Researcher: A phenylalanine on a strand of the target sits amid the site our minibinder covers. The target is an archaeal thioredoxin-like fold domain-containing protein: MTIYLEVITSPNCPHSPRAVRLAQNVLKEMHGVAFQEVSMITSQGMQIAQAYGVNATPAIVLNGRISFVGVPAKKVLQKMLDEELKKETEKNSYFF

The starting binder is: DEEEAEIRFRKRRRYAEALSAENIVARVSFSKEQVGGDEEAVIAAAEARAERLQRISGDDSPLYLRLYEKDGFYNVDVFDPENQ

The predicted pose of the binder on its target:
Amino acid sequence: MTIYLEVITSPNCPHSPRAVRLAQNVLKEMHGVAFQEVSMITSQGMQIAQAYGVNATPAIVLNGRISFVGVPAKKVLQKMLDEELKKETEKNSYFF
Amino acid sequence: DEEEAEIRFRKRRRYAEALSAENIVARVSFSKEQVGGDEEAVIAAAEARAERLQRISGDDSPLYLRLYEKDGFYNVDVFDPENQ
């Protein structure tokens, strides 16, 4: 089970590095989280941001859906990830 | 097709060693402690992440990978040398 955590950044955003550092710190403490920074400096990064509907950076995207815009508190990000991991576990444990 | 795509990523990685930050689409980070120093597993996971990004963007142009280490992480830059 893997949650895709993406931080969408832009070069003109002074808060984007803070969001990346926060995500990296949380990544050290959690399993089942795949982290990557996606930069809007490139045309492909902009296309990805457009596909997600990102209009402001930094943006926190979980499994392809915007979950937060800005830099959340560490505990807030951890709670969002914990909730997403619970959803994945419940889906995988369903049987019929 | 998957084997061919993997060969393209590996072969083009060496080209990318000289590329600038302007071409970096994404940076994939792996905690060294959690992955246990397995660089081949890191590269394979990063290739899967790059393929996911291509599906999301709708752009299947070849992407390059550059592995480096910093601050307790393996980092893989995913980039397109033609992106301007």
């Amino acid at each position: 089970m893997t949650i895709y955590l993406e931080v969408i950044t832009s070069p003109n955003c002074p808060h984007s590095p803070r969001a990346v550092r926060l995500a990296q710190n949380v990544l050290k403490e959690m399993h089942g989280v795949a982290f990557q920074e996606v930069s809007m400096i490139t045309s492909q990064g902009m296309q990805i941001a457009q596909a997600y509907g990102v209009n402001a950076t930094p943006a926190i995207v979980l499994n392809g859906r915007i979950s937060f815009v800005g830099v959340p508190a560490k505990k807030v990000l951890q709670k969002m990830l914990d909730e997403e991991l619970k959803k994945e576990t419940e889906k995988n444990s369903y049987f019929f | 097709d998957e084997e061919e795509a993997e060969i393209r990523f590996r072969k083009r990685r060496r080209y990318a060693e000289a590329l600038s930050a302007e071409n970096i689409v994404a940076r994939v980070s792996f905690s060294k402690e959690q992955v246990g120093g397995d660089e081949e597993a890191v590269i394979a996971a990063a290739e899967a992440r790059a393929e996911r990004l291509q599906r999301i963007s709708g752009d299947d142009s070849p992407l390059y990978l550059r592995l480096y280490e910093k601050d307790g992480f393996y980092n893989v830059d995913v980039f397109d040398p033609e992106n301007q």

How do they meet?

Modeller: The binder's first strand pairs with the target strand running from that phenylalanine, F35, to S39, and its second helix lies against target Y4 and I48. All structures here are computed, so every effect on binding is a prediction, not a measurement.

Researcher: What does S29G do in the binder's first strand?

Modeller: Predicted binding is far weaker. Serine rests against target F35 and hydrogen-bonds to it backbone to backbone, while the mutant has no reliable placement. Glycine removes the side chain and probably loosens the strand.

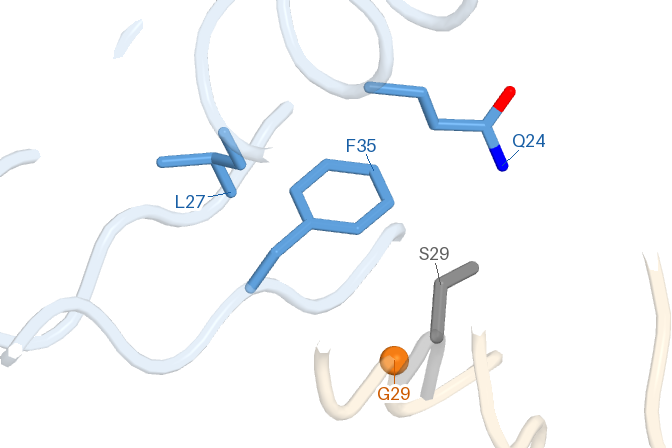
S29G near target Q24, L27 and F35, with the old side chain gray, the new one orange and target residues blue. Each close-up shows one of several predicted models, with close polar atoms joined by dashes; a bond that most other predictions lack is treated as absent in the text.

Researcher: And A26P in that strand, with I56P in the second helix?

Modeller: The pair is expected to hurt badly. Alanine touches target V38, and isoleucine lies against target I48 and Y52; afterwards the docking is uncertain. Proline can disrupt both strands and helices, so either could be responsible.

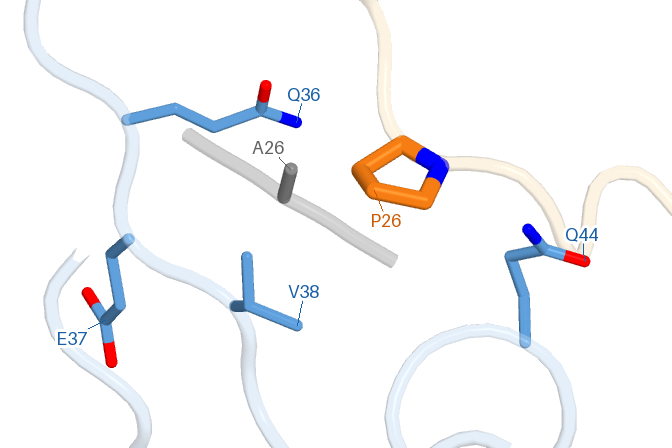
A26P beside target Q36, E37, V38 and Q44.

Researcher: What about two loop changes, I24L and N83R?

Modeller: This is a much poorer predicted binder, with no dependable pose. Binder I24 only grazes the target, whereas N83 hydrogen-bonds to target S43. Arginine may be too long there, but the changes aren't separated.

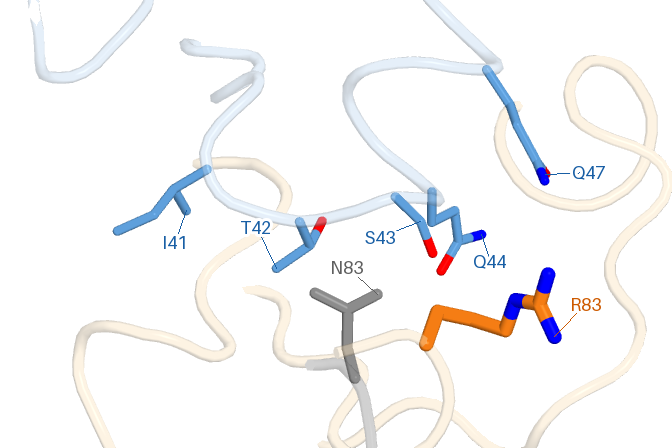
N83R by target I41, T42, S43, Q44 and Q47.

Researcher: How does R27H in the first strand fare with R52Y in the second helix?

Modeller: It comes out behind in the prediction. Histidine keeps the backbone bond to target E37. Binder position 52 trades packing on target Y4 and a salt bridge to E6 for a hydrogen bond to the target's own Y52. Binder R49 picks up E6, apparently without making up for the changes.

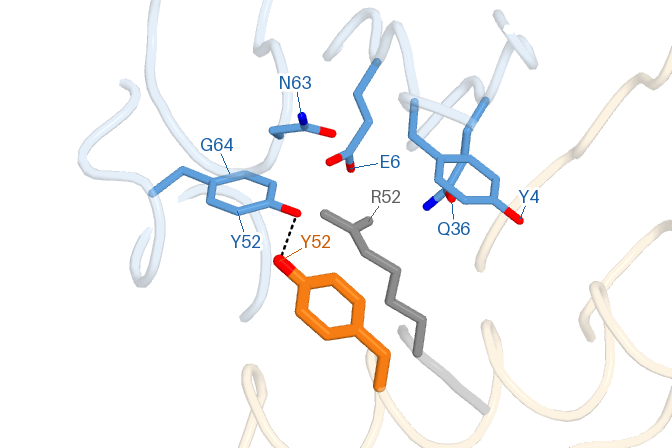
R52Y among target Y4, E6, Q36, Y52, N63 and G64.

Researcher: Suppose the only change is R27P.

Modeller: That is predicted to diminish binding sharply, leaving no convincing complex. Arginine pairs with target E37 through its backbone. Proline has no amide hydrogen to donate, which probably breaks the strand pairing.

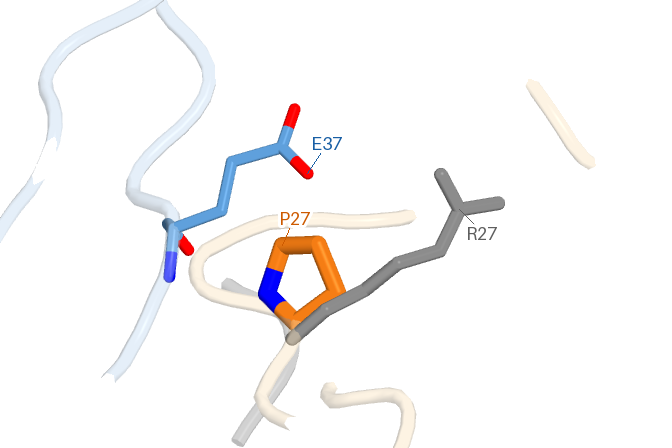
R27P near target E37, with the mutant laid onto the earlier design's pose.

Researcher: What happens with L53R in the second helix and N83D in the loop?

Modeller: The mutant falls far behind in the prediction and can't be placed confidently. Leucine covers target I48, and asparagine bonds to target S43. A charge against greasy I48 is a plausible problem, though neither change is isolated.

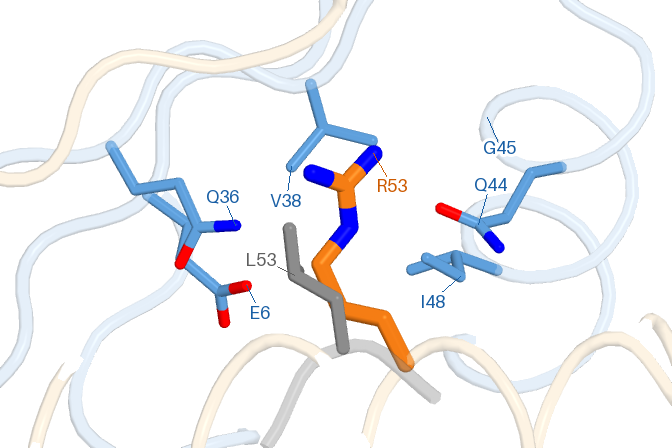
L53R amid target E6, Q36, V38, Q44, G45 and I48.

Researcher: And Q34E, in the loop after the first strand, with R52K?

Modeller: Predicted binding is weaker. Binder Q34 bonds to the backbone of target L27, K28 and M30; glutamate, whose side chain cannot donate to carbonyls, shifts to target H31 and G32. Lysine holds neither target Y4 nor E6, although binder R49 again takes over E6. Either loss could matter.

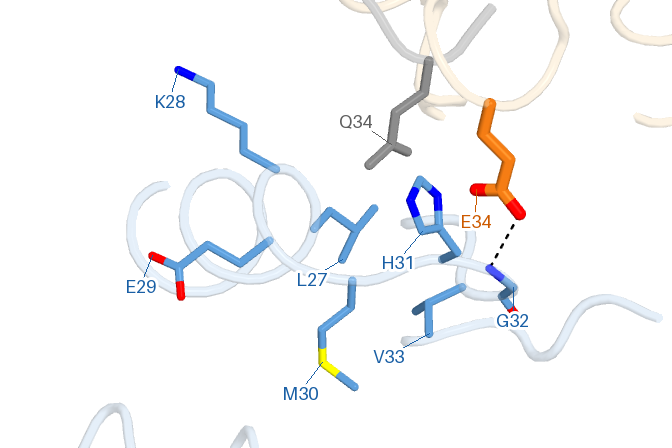
Q34E along target L27 through V33.

Researcher: What does I24F do, just before the first strand?

Modeller: It is predicted to boost binding and becomes the baseline. Isoleucine skims target S39, I41 and T42, while phenylalanine settles against S39. Binder R27 also gains a salt bridge to target E37, so the benefit may be partly indirect.

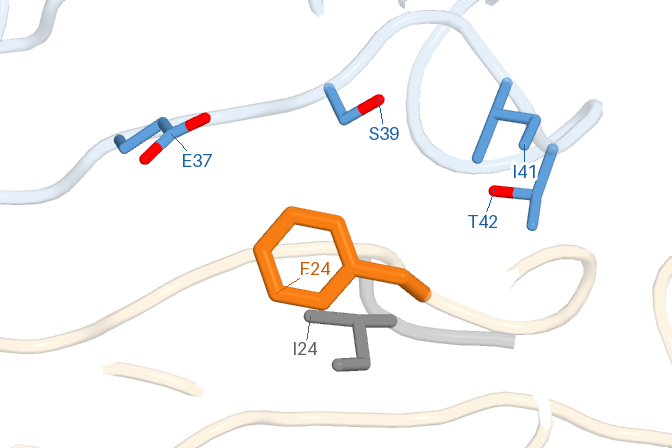
I24F beside target E37, S39, I41 and T42.

Researcher: How about S29E on that baseline?

Modeller: It is expected to hurt greatly. Glutamate keeps serine's backbone bond to target F35, packs against that residue and adds a hydrogen bond to target Q24. Those contacts don't explain the drop; partly burying a charge beside the ring might.

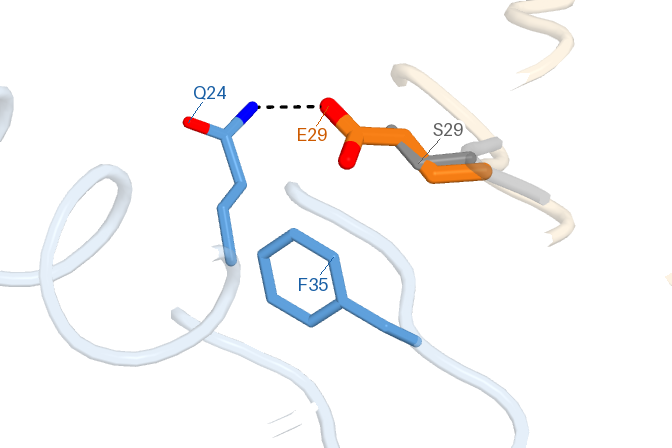
S29E next to target Q24 and F35.

Researcher: And F24L?

Modeller: Predicted binding is about the same, and phenylalanine stays. Leucine gives up the packing on target S39 and merely brushes the surface, so that contact alone can't explain phenylalanine's earlier gain. This also casts suspicion on N83R in the I24L pair.

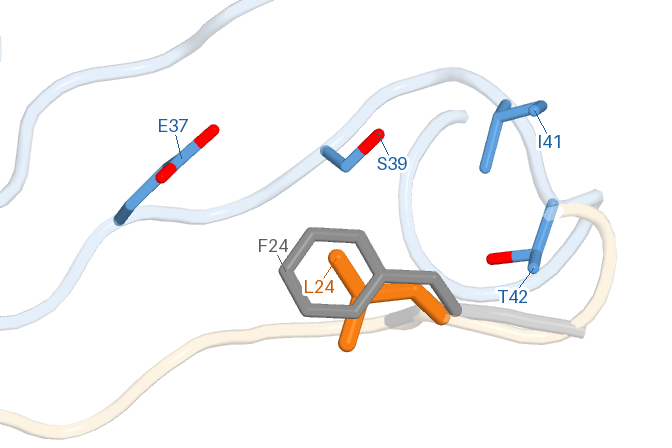
F24L near target E37, S39, I41 and T42.

Researcher: What about D59N, in the loop after the second helix?

Modeller: This is a better predicted binder, and it is carried forward. Both side chains lie against target Q44, so the local contacts offer no explanation. A neutral amide may be cheaper to shield from water than a carboxylate.

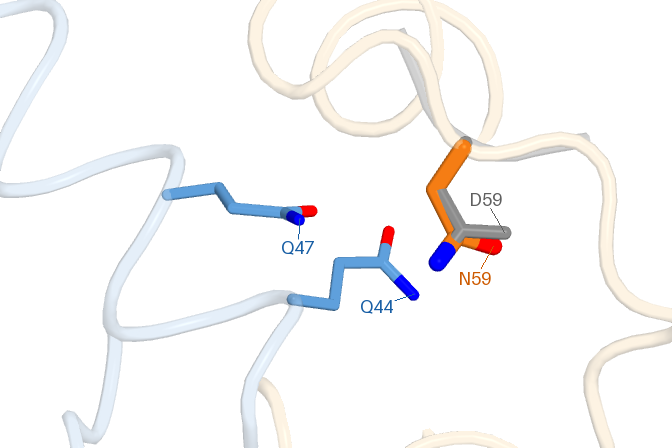
D59N by target Q44 and Q47.

Researcher: Take V28T in the first strand with Q84Y at the binder's tip.

Modeller: Together they are predicted to diminish binding substantially. Threonine replaces valine's packing on target Q36 with a hydrogen bond, and position 84 hardly reaches target S43 either way. Binder R49 loses its bonds to target F35 and Q36, which may contribute, but neither change can be singled out.

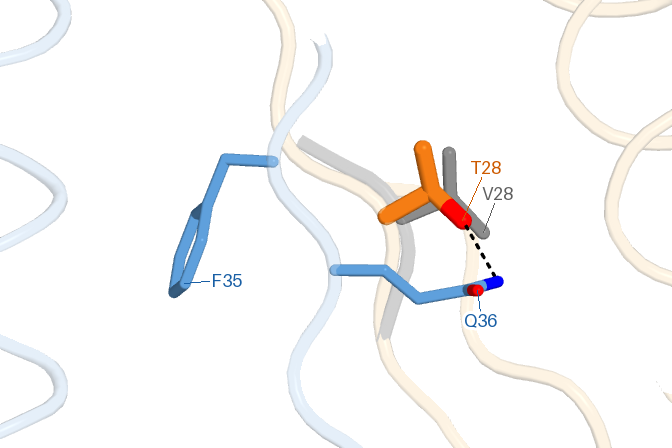
V28T beside target F35 and Q36.

Researcher: What do F24T and N59H do in their loops?

Modeller: Predicted binding is much weaker. Phenylalanine lies on target E37 and S39 in this baseline, while the smaller threonine makes only glancing contact. Histidine stays against target Q44, as asparagine does. Binder R49 again loses its bond to the target F35 backbone, though which change causes that is unclear.

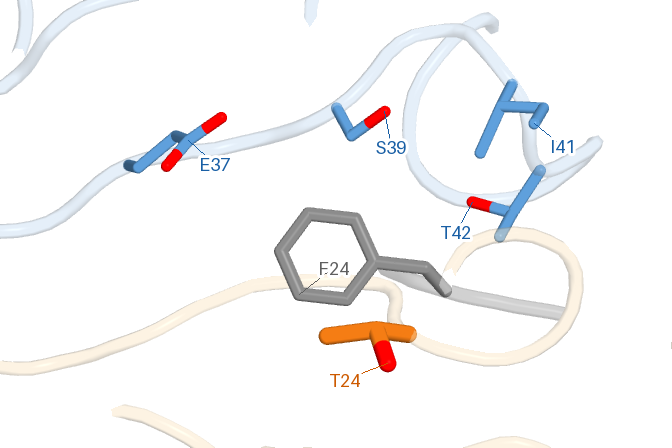
F24T near target E37, S39, I41 and T42.

Researcher: And S29V?

Modeller: The prediction is level, so serine stays. Valine preserves the packing and backbone bond with target F35 and also touches target L27. Alongside glycine and glutamate, this suggests the position suits a small, uncharged side chain.

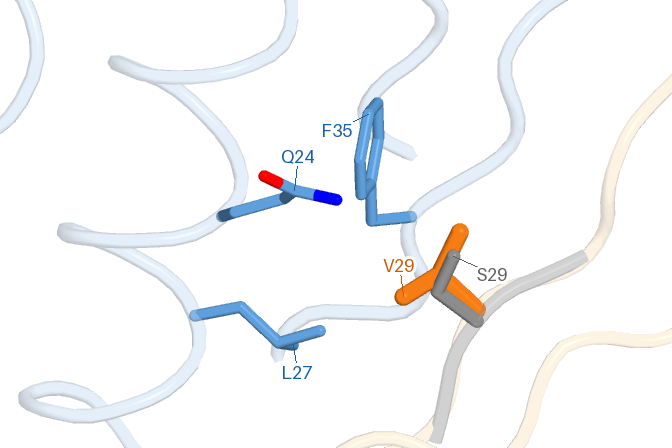
S29V among target Q24, L27 and F35.

Researcher: What does V28L do?

Modeller: It is expected to make little difference and isn't kept. Leucine rests on target Q36 just as valine does, so there seems to be room for more bulk but no reward for it.

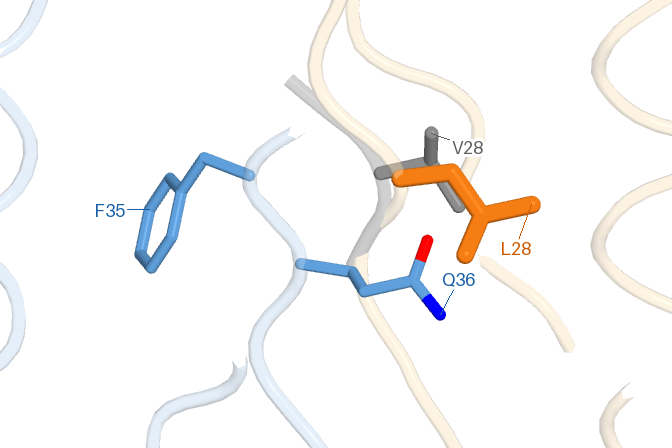
V28L next to target F35 and Q36.

Researcher: How about V28Q with N83D?

Modeller: The mutant comes out ahead in the prediction and becomes the baseline. Glutamine maintains the packing on target Q36. Binder N83 is only loosely engaged in the preceding baseline, whereas aspartate bonds to target S43 and the backbone of S43 and Q44. Carboxylates suit the exposed amides where a helix begins, so this may act as a cap. Credit still belongs to the pair, though L53R now looks the likelier problem earlier.

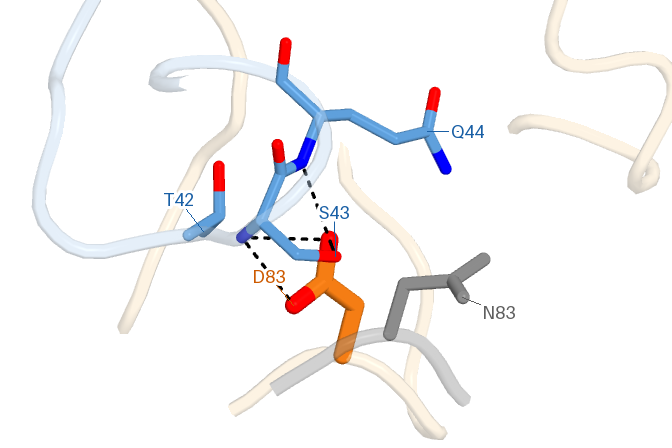
N83D by target T42, S43 and Q44.

Researcher: And F73H in the binder's third strand?

Modeller: It is a poorer predicted binder. Phenylalanine lies across target Q24, L27 and K28, while histidine makes no lasting contact, and binder S29 loses its backbone bond to target F35. The smaller, more polar ring probably suits this patch less.

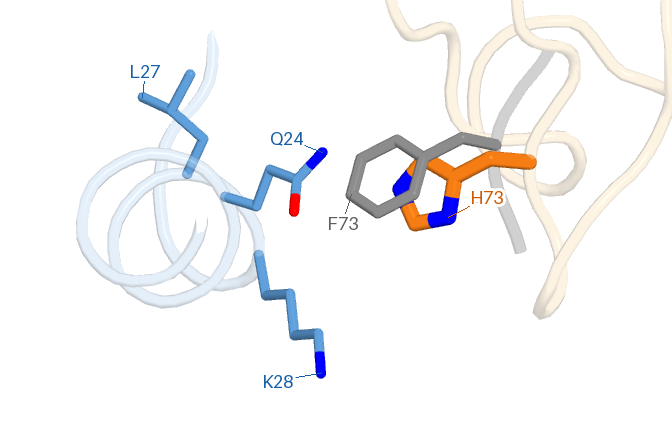
F73H facing target Q24, L27 and K28.

Researcher: Which design is best overall?

Modeller: The one carrying I24F, V28Q, D59N and N83D. It is a far better predicted binder than the start, with a confidently modelled interface: DEEEAEIRFRKRRRYAEALSAENFVARQSFSKEQVGGDEEAVIAAAEARAERLQRISGNDSPLYLRLYEKDGFYNVDVFDPEDQ

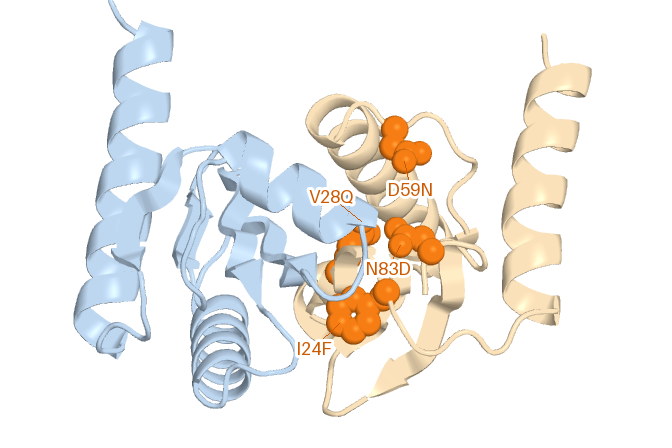
The final complex, with the target pale blue, the binder pale orange and side chains that differ from the start as orange spheres.

Researcher: So what does this target want from a binder?

Modeller: The predictions favor an unbroken strand, with binder positions 25, 27 and 29 pairing with target S39, E37 and F35. Binder 29 does best as serine or valine, 24 as phenylalanine or leucine, and 59 as asparagine. They favor hydrophobic cover from binder L53 and I56 over target I48, and from binder F73 over target L27.

Evidence from paired changes also supports binder Q28 on target Q36, binder Q34 donating to the backbone around target L27, binder R52 reaching target Y4 and E6, and binder D83 at the start of the target's S43 helix. They disfavor proline in the pairing strand, glycine or glutamate at binder 29, histidine at 73 and, less certainly, a charge against target I48.